# Minibinder mutations against ATP synthase subunit delta

The target was ATP synthase subunit delta from Candidatus Epulonipiscium sp.

Target sequence: MAQLIESRYATALFELAYETGQIDRMEKEVVQLIEILEQEKEFMNVLQHPHLTQEEKVSLLEQVFDNHINKELKGLLVIMVRKNRQAHIQGVLSLFLEKIQEGKGIVTVKVISAIPLSQEQKNNLQKKLHTSLQKQVQLETEVDATLIGGLILQVGDKRIDQSLAGELKAFNQHLHTLQLV

Starting binder sequence: QSIDEIRERMVEVLLEIAKKRSGSFKRAILRIVIILSKKFGMDPLYREAIRLLEDADDDDDDDDDD

Predicted complex (target, then binder):
């Protein structure tokens, strides 16, 4: 449910940025906005506070961001607050950036391994993925000691499981017995 | 323009909201203003928020604590 809502807003923002020729500008503003919201969690707590009316929350957003982000981005934030979806703002902004990176031919691949990968292993994996995907690859690595062996690769929404645990999970998902993330 | 300008606006706007409110909500917002103004180096707003919080605590002790 939450991912579906966030994906719809992110797609709408991306299409608007594309149609208005503002992709580069919005990318820069969204990066800044994500940083601010992650670092200043107290501000998000106010936006979600039950003692502010929805109109007060909209006014707060407008006063803080007026003249600092473009009106289309501000408008999206206002719409989300009016729909009581402010908890999804950061997810929407992150998905928006992912869509922009996909358009540039850059893909982020999350690599989950049982033990930390060496820099040589990362470089070799990046080269193989570049050749296979025909795109520039940014690796994000993570360690999950519960893996028996191998690697789990996630490209966008698709999970490329190369571990025994991952193969069993992928099989169960085809039977609709595991609804995870 | 810059992230610093947005941060300053956060403090300014939150302080104005707190001035219009009372009770536990006013105190909660003022504590947020204090945290942010100190973090961002906004000494005049930091001192004003502390003064307002002290005044709000005194007023609320005469009423309900909620």
């Amino acid at each position: 449910m939450a991912q579906l809502i966030e994906s719809r807003y992110a797609t709408a923002l991306f299409e608007l940025a594309y149609e208005t020729g503002q992709i580069d500008r919005m990318e820069k503003e969204v990066v800044q906005l994500i940083e601010i919201l992650e670092q200043e969690k107290e501000f998000m707590n106010v936006l979600q506070h039950p003692h502010l009316t929805q109109e007060e929350k909209v006014s707060l957003l407008e006063q803080v961001f007026d003249n600092h982000i473009n009106k289309e981005l501000k408008g999206l934030l206002v719409i989300m607050v009016r729909k009581n979806r402010q908890a999804h703002i950061q997810g929407v902004l992150s998905l928006f950036l992912e869509k922009i990176q996909e358009g540039k031919g850059i893909v982020t691949v999350k690599v989950i391994s049982a033990i930390p990968l060496s820099q040589e292993q990362k470089n070799n994996l990046q080269k193989k993925l570049h050749t296979s995907l025909q795109k520039q690859v940014q690796l994000e690595t993570e360690v999950d000691a519960t893996l028996i062996g191998g690697l789990i690769l996630q490209v966008g929404d698709k999970r490329i499981d190369q571990s025994l645990a991952g193969e069993l999970k992928a099989f169960n998902q085809h039977l609709h017995t595991l609804q995870l993330v | 323009q810059s992230i610093d300008e947005i941060r300053e606006r956060m403090v300014e706007v939150l302080l104005e909201i707190a001035k219009k409110r009372s009770g536990s909500f006013k105190r909660a917002i003022l504590r947020i203003v204090i945290i942010l103004s100190k973090k961002f180096g906004m000494d005049p707003l930091y001192r004003e928020a502390i003064r307002l919080l002290e005044d709000a605590d005194d007023d609320d002790d005469d009423d309900d604590d909620d």

Every structure and binding effect described here was predicted by computation rather than measured.

## Binder helix 1 and the following turn

The first design, V13M+R21M+K39E, was predicted to be strongly deleterious. In the starting binder, Val13 lay against target Leu60, Gln63 and Val64, while Arg21 and Lys39 formed salt bridges with target Glu56 and Glu40, respectively. The mutant could not be placed reliably on the target. Removing one positive charge and reversing another near these glutamates may have hurt, but no mutation was isolated. The start remained the incumbent.

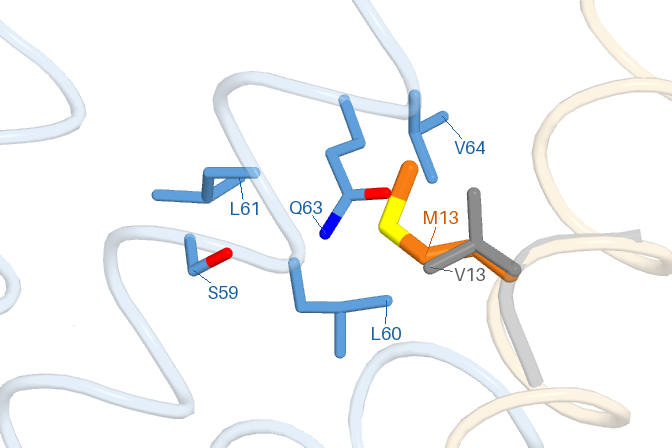
V13M laid onto the earlier pose, with the old side chain gray, the new one orange, and target residues including Leu60, Gln63 and Val64 blue. In every panel, a dashed line is a polar contact in that particular model; the text goes by what most predictions agree on, which may be fewer bonds.

With F25R, predicted binding was much stronger. Binder Phe25, in helix 2, had rested on target His49, His51 and Leu52, whereas arginine only grazed His51 and Thr53. The binder shifted, bringing its Ile3, Ile6 and Arg7 against target Gln39, Val64 and Glu40, respectively, while giving up a contact with Gln32 and hydrogen bonds to Gln39 and the Gln63 backbone. The gain may have owed more to this repositioning than to arginine's own light contacts. This design became the incumbent.

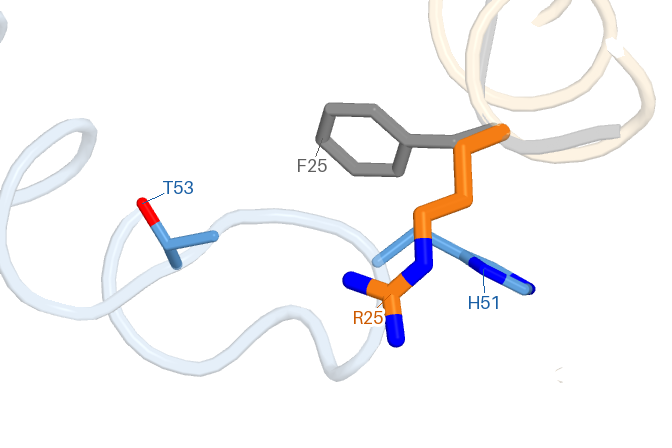
F25R near target His51 and Thr53, with the old binder laid onto the new pose.

M10V made predicted binding much weaker. Binder Met10 had reached target Glu42 and Phe43; valine met Phe43 and Val64, and binder Arg7 stopped resting against target Glu40. A short, branched side chain probably could not fill the space as flexible methionine did.

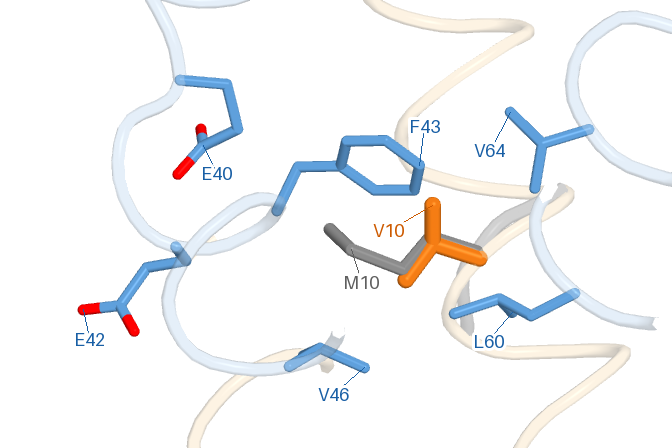
M10V among target Glu42, Phe43, Val46 and Val64.

R7K was predicted to be deleterious. Binder Lys7 still touched target Glu40 but lacked the salt bridge that arginine had made. Since the charge was unchanged, arginine's longer reach and broad guanidinium group probably mattered.

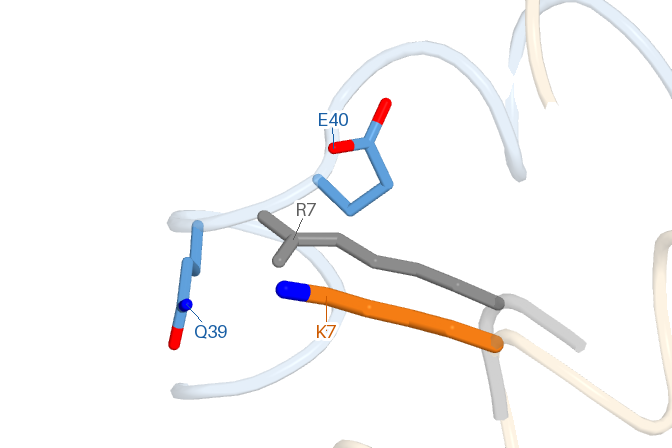
R7K beside target Gln39 and Glu40.

## The contact face and its surroundings

Predicted binding was weaker with I32R. Binder Ile32 had leaned on target His49, whereas arginine formed a salt bridge with target Glu42. Binder Ile3 also lost target Gln39. The new ion pair apparently did not repay the lost packing, perhaps because charged groups must shed water to pair.

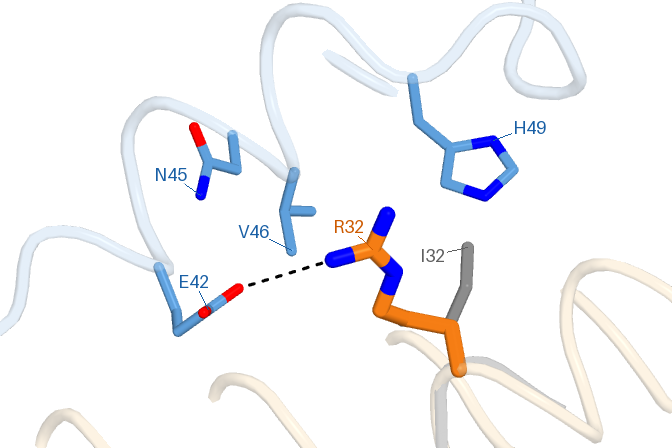
I32R with target Glu42, Val46 and His49.

The combination I3M+I6L+F40Q was predicted to be highly deleterious. Binder Met3 kept target Ile36 and Gln39 but lost Glu40, and binder Leu6 retained isoleucine's partners. Binder Gln40 gave up phenylalanine's contact with target Glu40, and the salt bridge from binder Lys39 to target Glu42 disappeared. Losing the aromatic ring was one plausible cause, though the effects could not be separated.

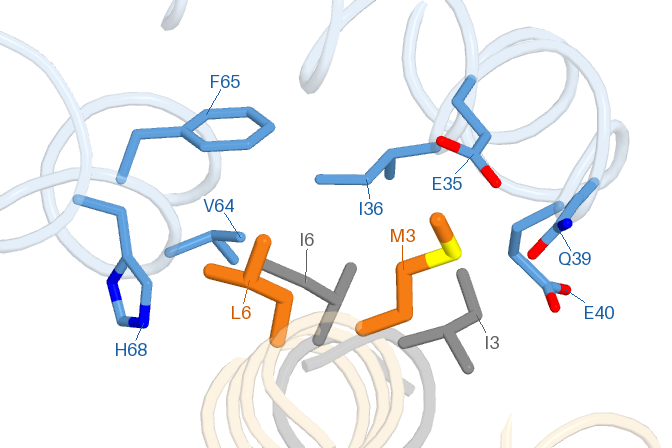
I6L and I3M near target Ile36, Gln39, Glu40 and Phe65.

Y46H was predicted to be neutral, and the incumbent was kept. Neither tyrosine nor histidine at this position in binder helix 3 made lasting contact with the target, which probably explained the tolerance.

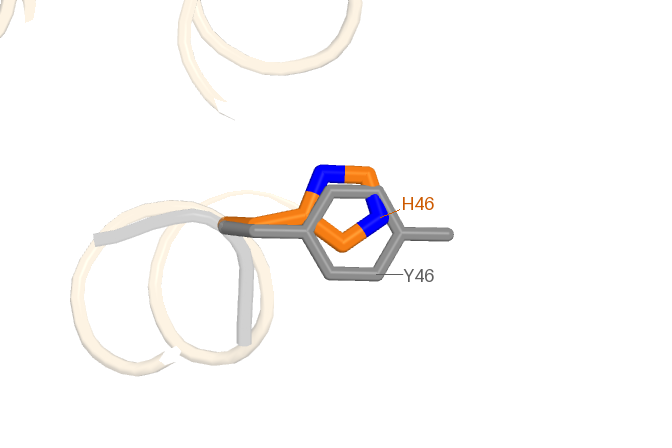
Y46H, with no target residue close enough to be drawn.

For S2K+M10K+A28E, predicted binding was far weaker. Binder Lys2 replaced serine's faint contacts with a hydrogen bond to target Gln32, and binder Glu28 touched target His51 as alanine had. Binder Lys10 kept target Phe43 and traded contact with Glu42 for a salt bridge to Glu40. Meanwhile, binder Leu14 and Phe40 lost target Leu52 and Glu40, respectively. Placing a charge beside a hydrophobic patch may have been costly, but M10K was not tested alone.

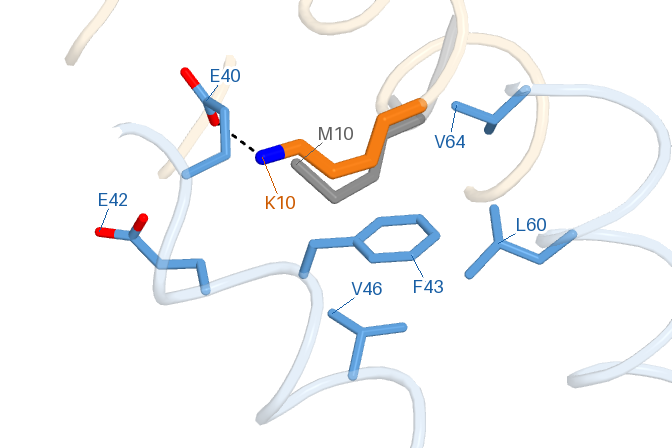
M10K among target Glu40, Glu42 and Phe43.

E5L+M10Y+R25E was predicted to be strongly deleterious. Binder Tyr10 kept target Phe43 and hydrogen-bonded to Glu40, but lacked methionine's contact with Glu42. Binder position 5 lost its light touch on target His68, as position 25 did on target His51 and Thr53, although binder Arg21 gained a hydrogen bond to the His51 backbone. Either the bulky ring or the charge reversal could have contributed.

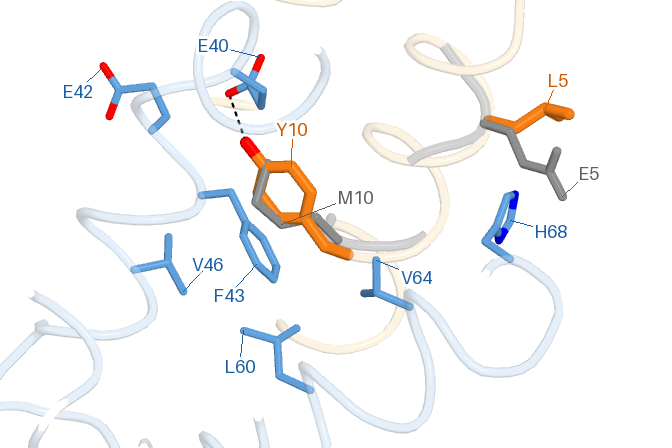
M10Y and E5L with target Glu40, Phe43 and His68.

## The two ends of the interface

R25K left predicted binding about the same and was not carried forward. Binder Lys25 brushed target His51 and no longer reached Thr53. Either positive side chain seemed acceptable here, unlike at binder position 7.

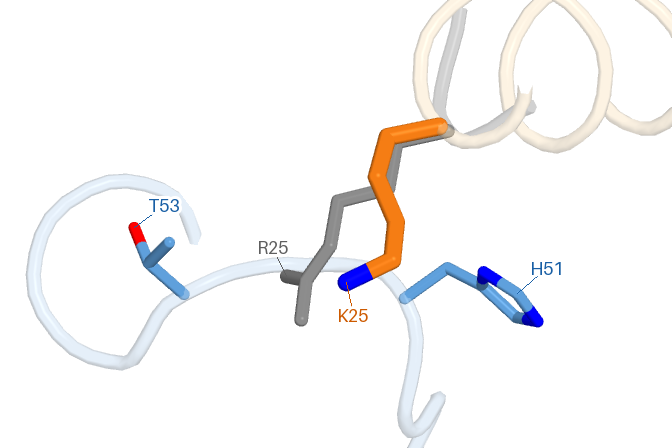
R25K beside target His51 and Thr53.

The prediction for I3L was neutral, so isoleucine stayed. Binder Ile3 had touched target Ile36, Gln39 and Glu40, while leucine kept only Gln39. A similarly sized hydrophobic side chain apparently sufficed without reproducing every contact.

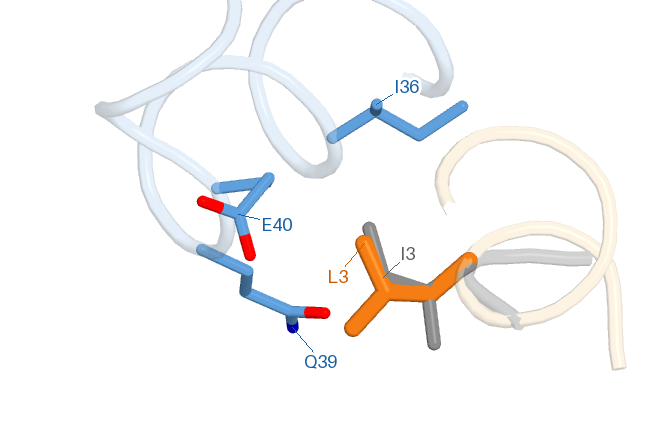
I3L near target Ile36, Gln39 and Glu40.

I3S gave weaker predicted binding. Binder Ser3 hydrogen-bonded to target Glu40 but lost Ile36 and Gln39, and binder Phe40 came away from target Glu40. Given that leucine was tolerated, the loss of nonpolar bulk was a likelier cause than any particular missing contact.

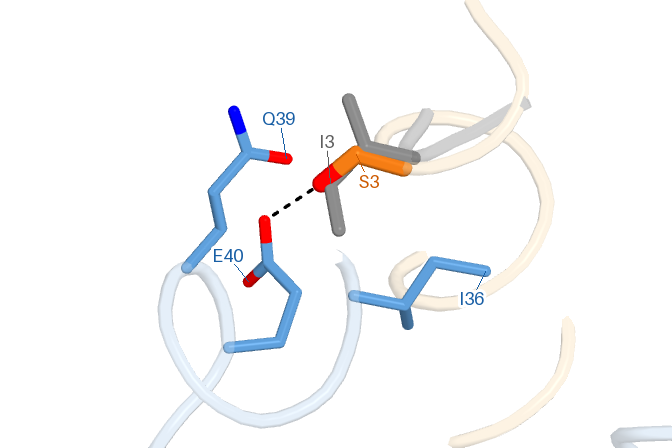
I3S near target Ile36, Gln39 and Glu40.

With L14F+R21M+F40L, predicted binding became much weaker. Binder Phe14 kept target Val46 and exchanged Leu52 for Phe43 and Leu60. Binder Met21 lay against target Leu52 in place of arginine's salt bridge to Glu56, and binder Leu40 scarcely reached target Glu40. The whole binder shifted, with its Ile6 and Ile17 losing target Val64 and Glu56, respectively. Added bulk, lost charge and the missing ring at binder position 40 were all possible causes.

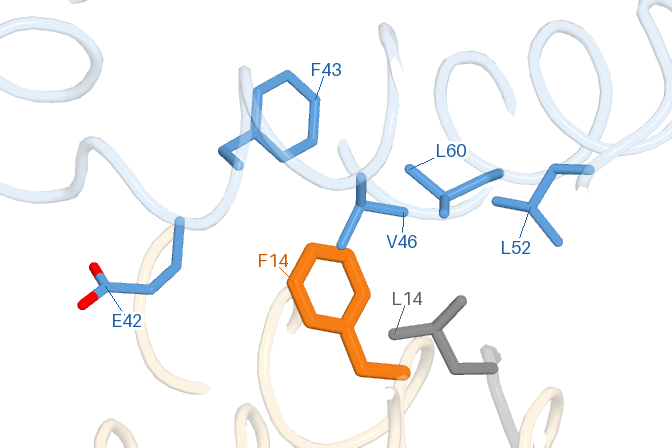
L14F among target Phe43, Val46, Leu52 and Leu60.

I3M+E5I+D60G was predicted to be deleterious. Binder Met3 kept isoleucine's partners, binder Ile5 skimmed target His68 as glutamate had, and binder position 60 had no lasting contact before or after. Binder Arg7 lost its packing against target Glu40, but otherwise the contacts explained little.

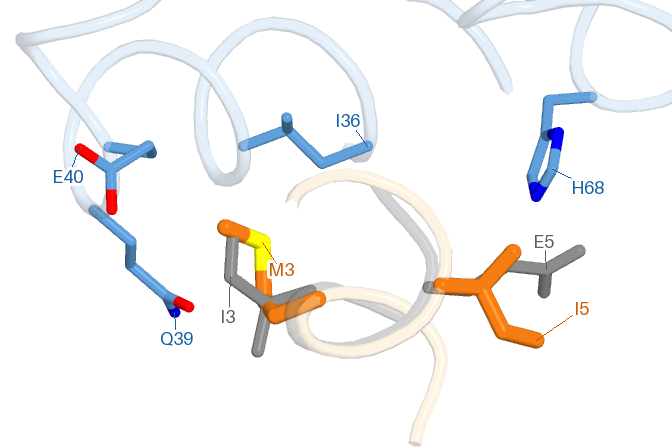
I3M and E5I with target Ile36, Gln39, Glu40 and His68.

I3T weakened predicted binding. Binder Thr3 offered a hydrogen bond to target Gln39 in place of isoleucine's packing against Ile36, Gln39 and Glu40. As with serine, a small polar side chain seemed a poor substitute for a larger hydrophobic one.

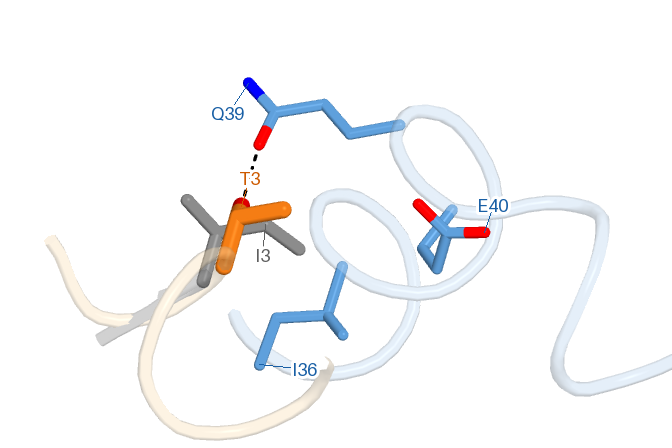
I3T beside target Ile36, Gln39 and Glu40.

## Around target Glu40 and Glu42

F40A was predicted to be deleterious. Alanine lost the contact that binder Phe40 had made with target Glu40, and binder Lys39 lost its salt bridge to target Glu42. New contacts from binder Arg7 and Met10 to the target's Gln39 backbone and Glu40 did not compensate. The ring probably covered the nonpolar stem of the glutamate and helped position its own neighbour.

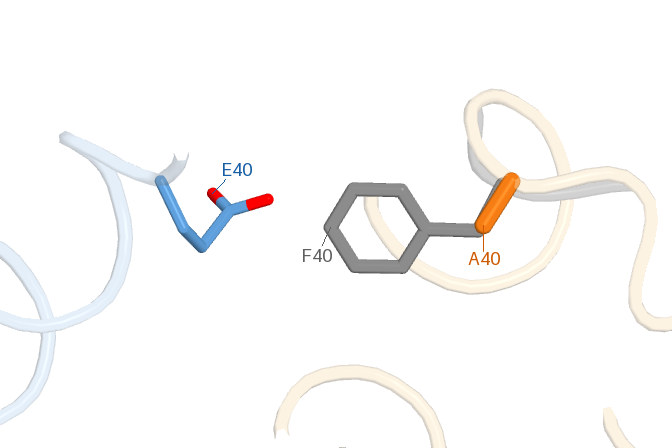
F40A beside target Glu40.

Predicted binding was weaker for L36Y. Binder Leu36 had rested on target Glu42; tyrosine kept that contact, added a hydrogen bond to it and reached target Val46. These added contacts did not explain the result.

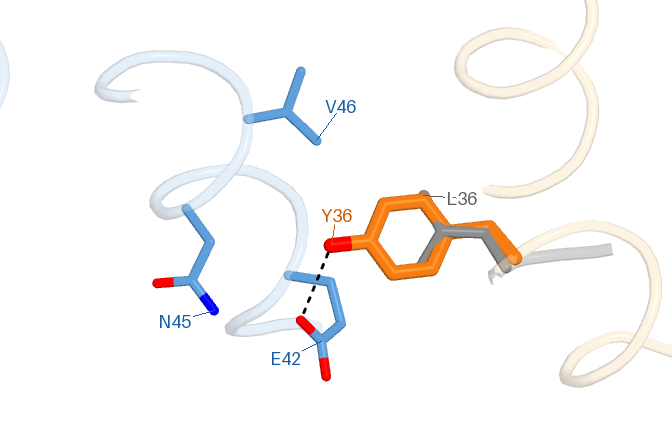
L36Y with target Glu42, Asn45 and Val46.

I6L+V13T+I35Y was predicted to be beneficial and became the incumbent. Binder Ile35 had made no lasting contact, whereas tyrosine lay against target Glu42 and hydrogen-bonded to it. Binder Leu6 kept target Ile36, Val64 and Phe65 while exchanging His68 for Glu40, and binder Thr13 retained valine's contacts with target Leu60 and Gln63. Binder Gln1 and Glu5 gained hydrogen bonds to the target's Val64 backbone and His68, respectively, although binder Ile3 lost target Ile36. Tyrosine's new contacts may have helped, but no mutation could be credited alone, and I6L had also appeared in a combination predicted to be highly deleterious.

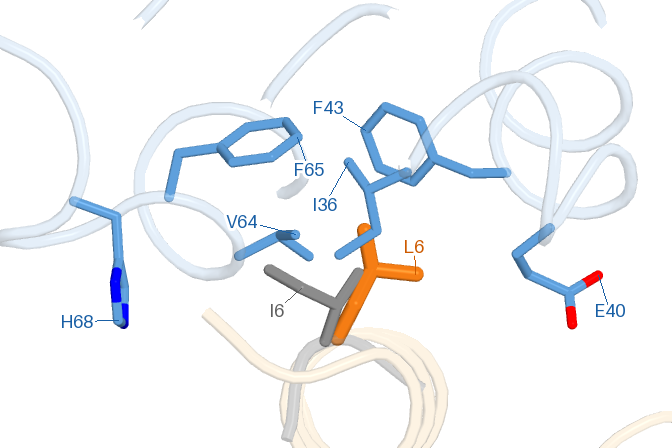
I6L among target Ile36, Glu40, Val64 and Phe65.

## The whole interface

The best design carried I6L+V13T+F25R+I35Y, and its predicted binding was much stronger than that of the start.

Final binder sequence: QSIDELRERMVETLLEIAKKRSGSRKRAILRIVIYLSKKFGMDPLYREAIRLLEDADDDDDDDDDD

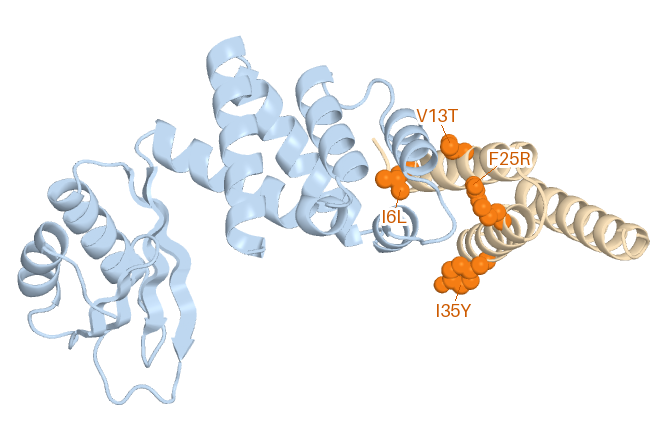
The final complex, with the target pale blue, the binder pale orange and the side chains that differ from the start as orange spheres.

The predictions favored a hydrophobic centre, with binder Leu6, Met10 and Leu14 covering target Ile36, Phe43, Val46, Leu52, Val64 and Phe65. Every design that replaced Met10 had much weaker predicted binding, though only valine was tested alone. Nearby, binder position 3 suited isoleucine or leucine, and Ile32, Leu36 and Phe40 were preferred to the replacements tried.

Around that centre, the favored design met the target's glutamates with binder Arg7 at Glu40, binder Tyr35 and Lys39 at Glu42, and binder Arg21 and Arg25 at Glu56. Single mutations supported arginine over lysine at position 7, and either of them over phenylalanine at position 25.

The predictions argued against small polar residues at binder position 3, shrinking Met10 or Phe40, and adding a salt bridge or hydrogen bond at the expense of existing packing.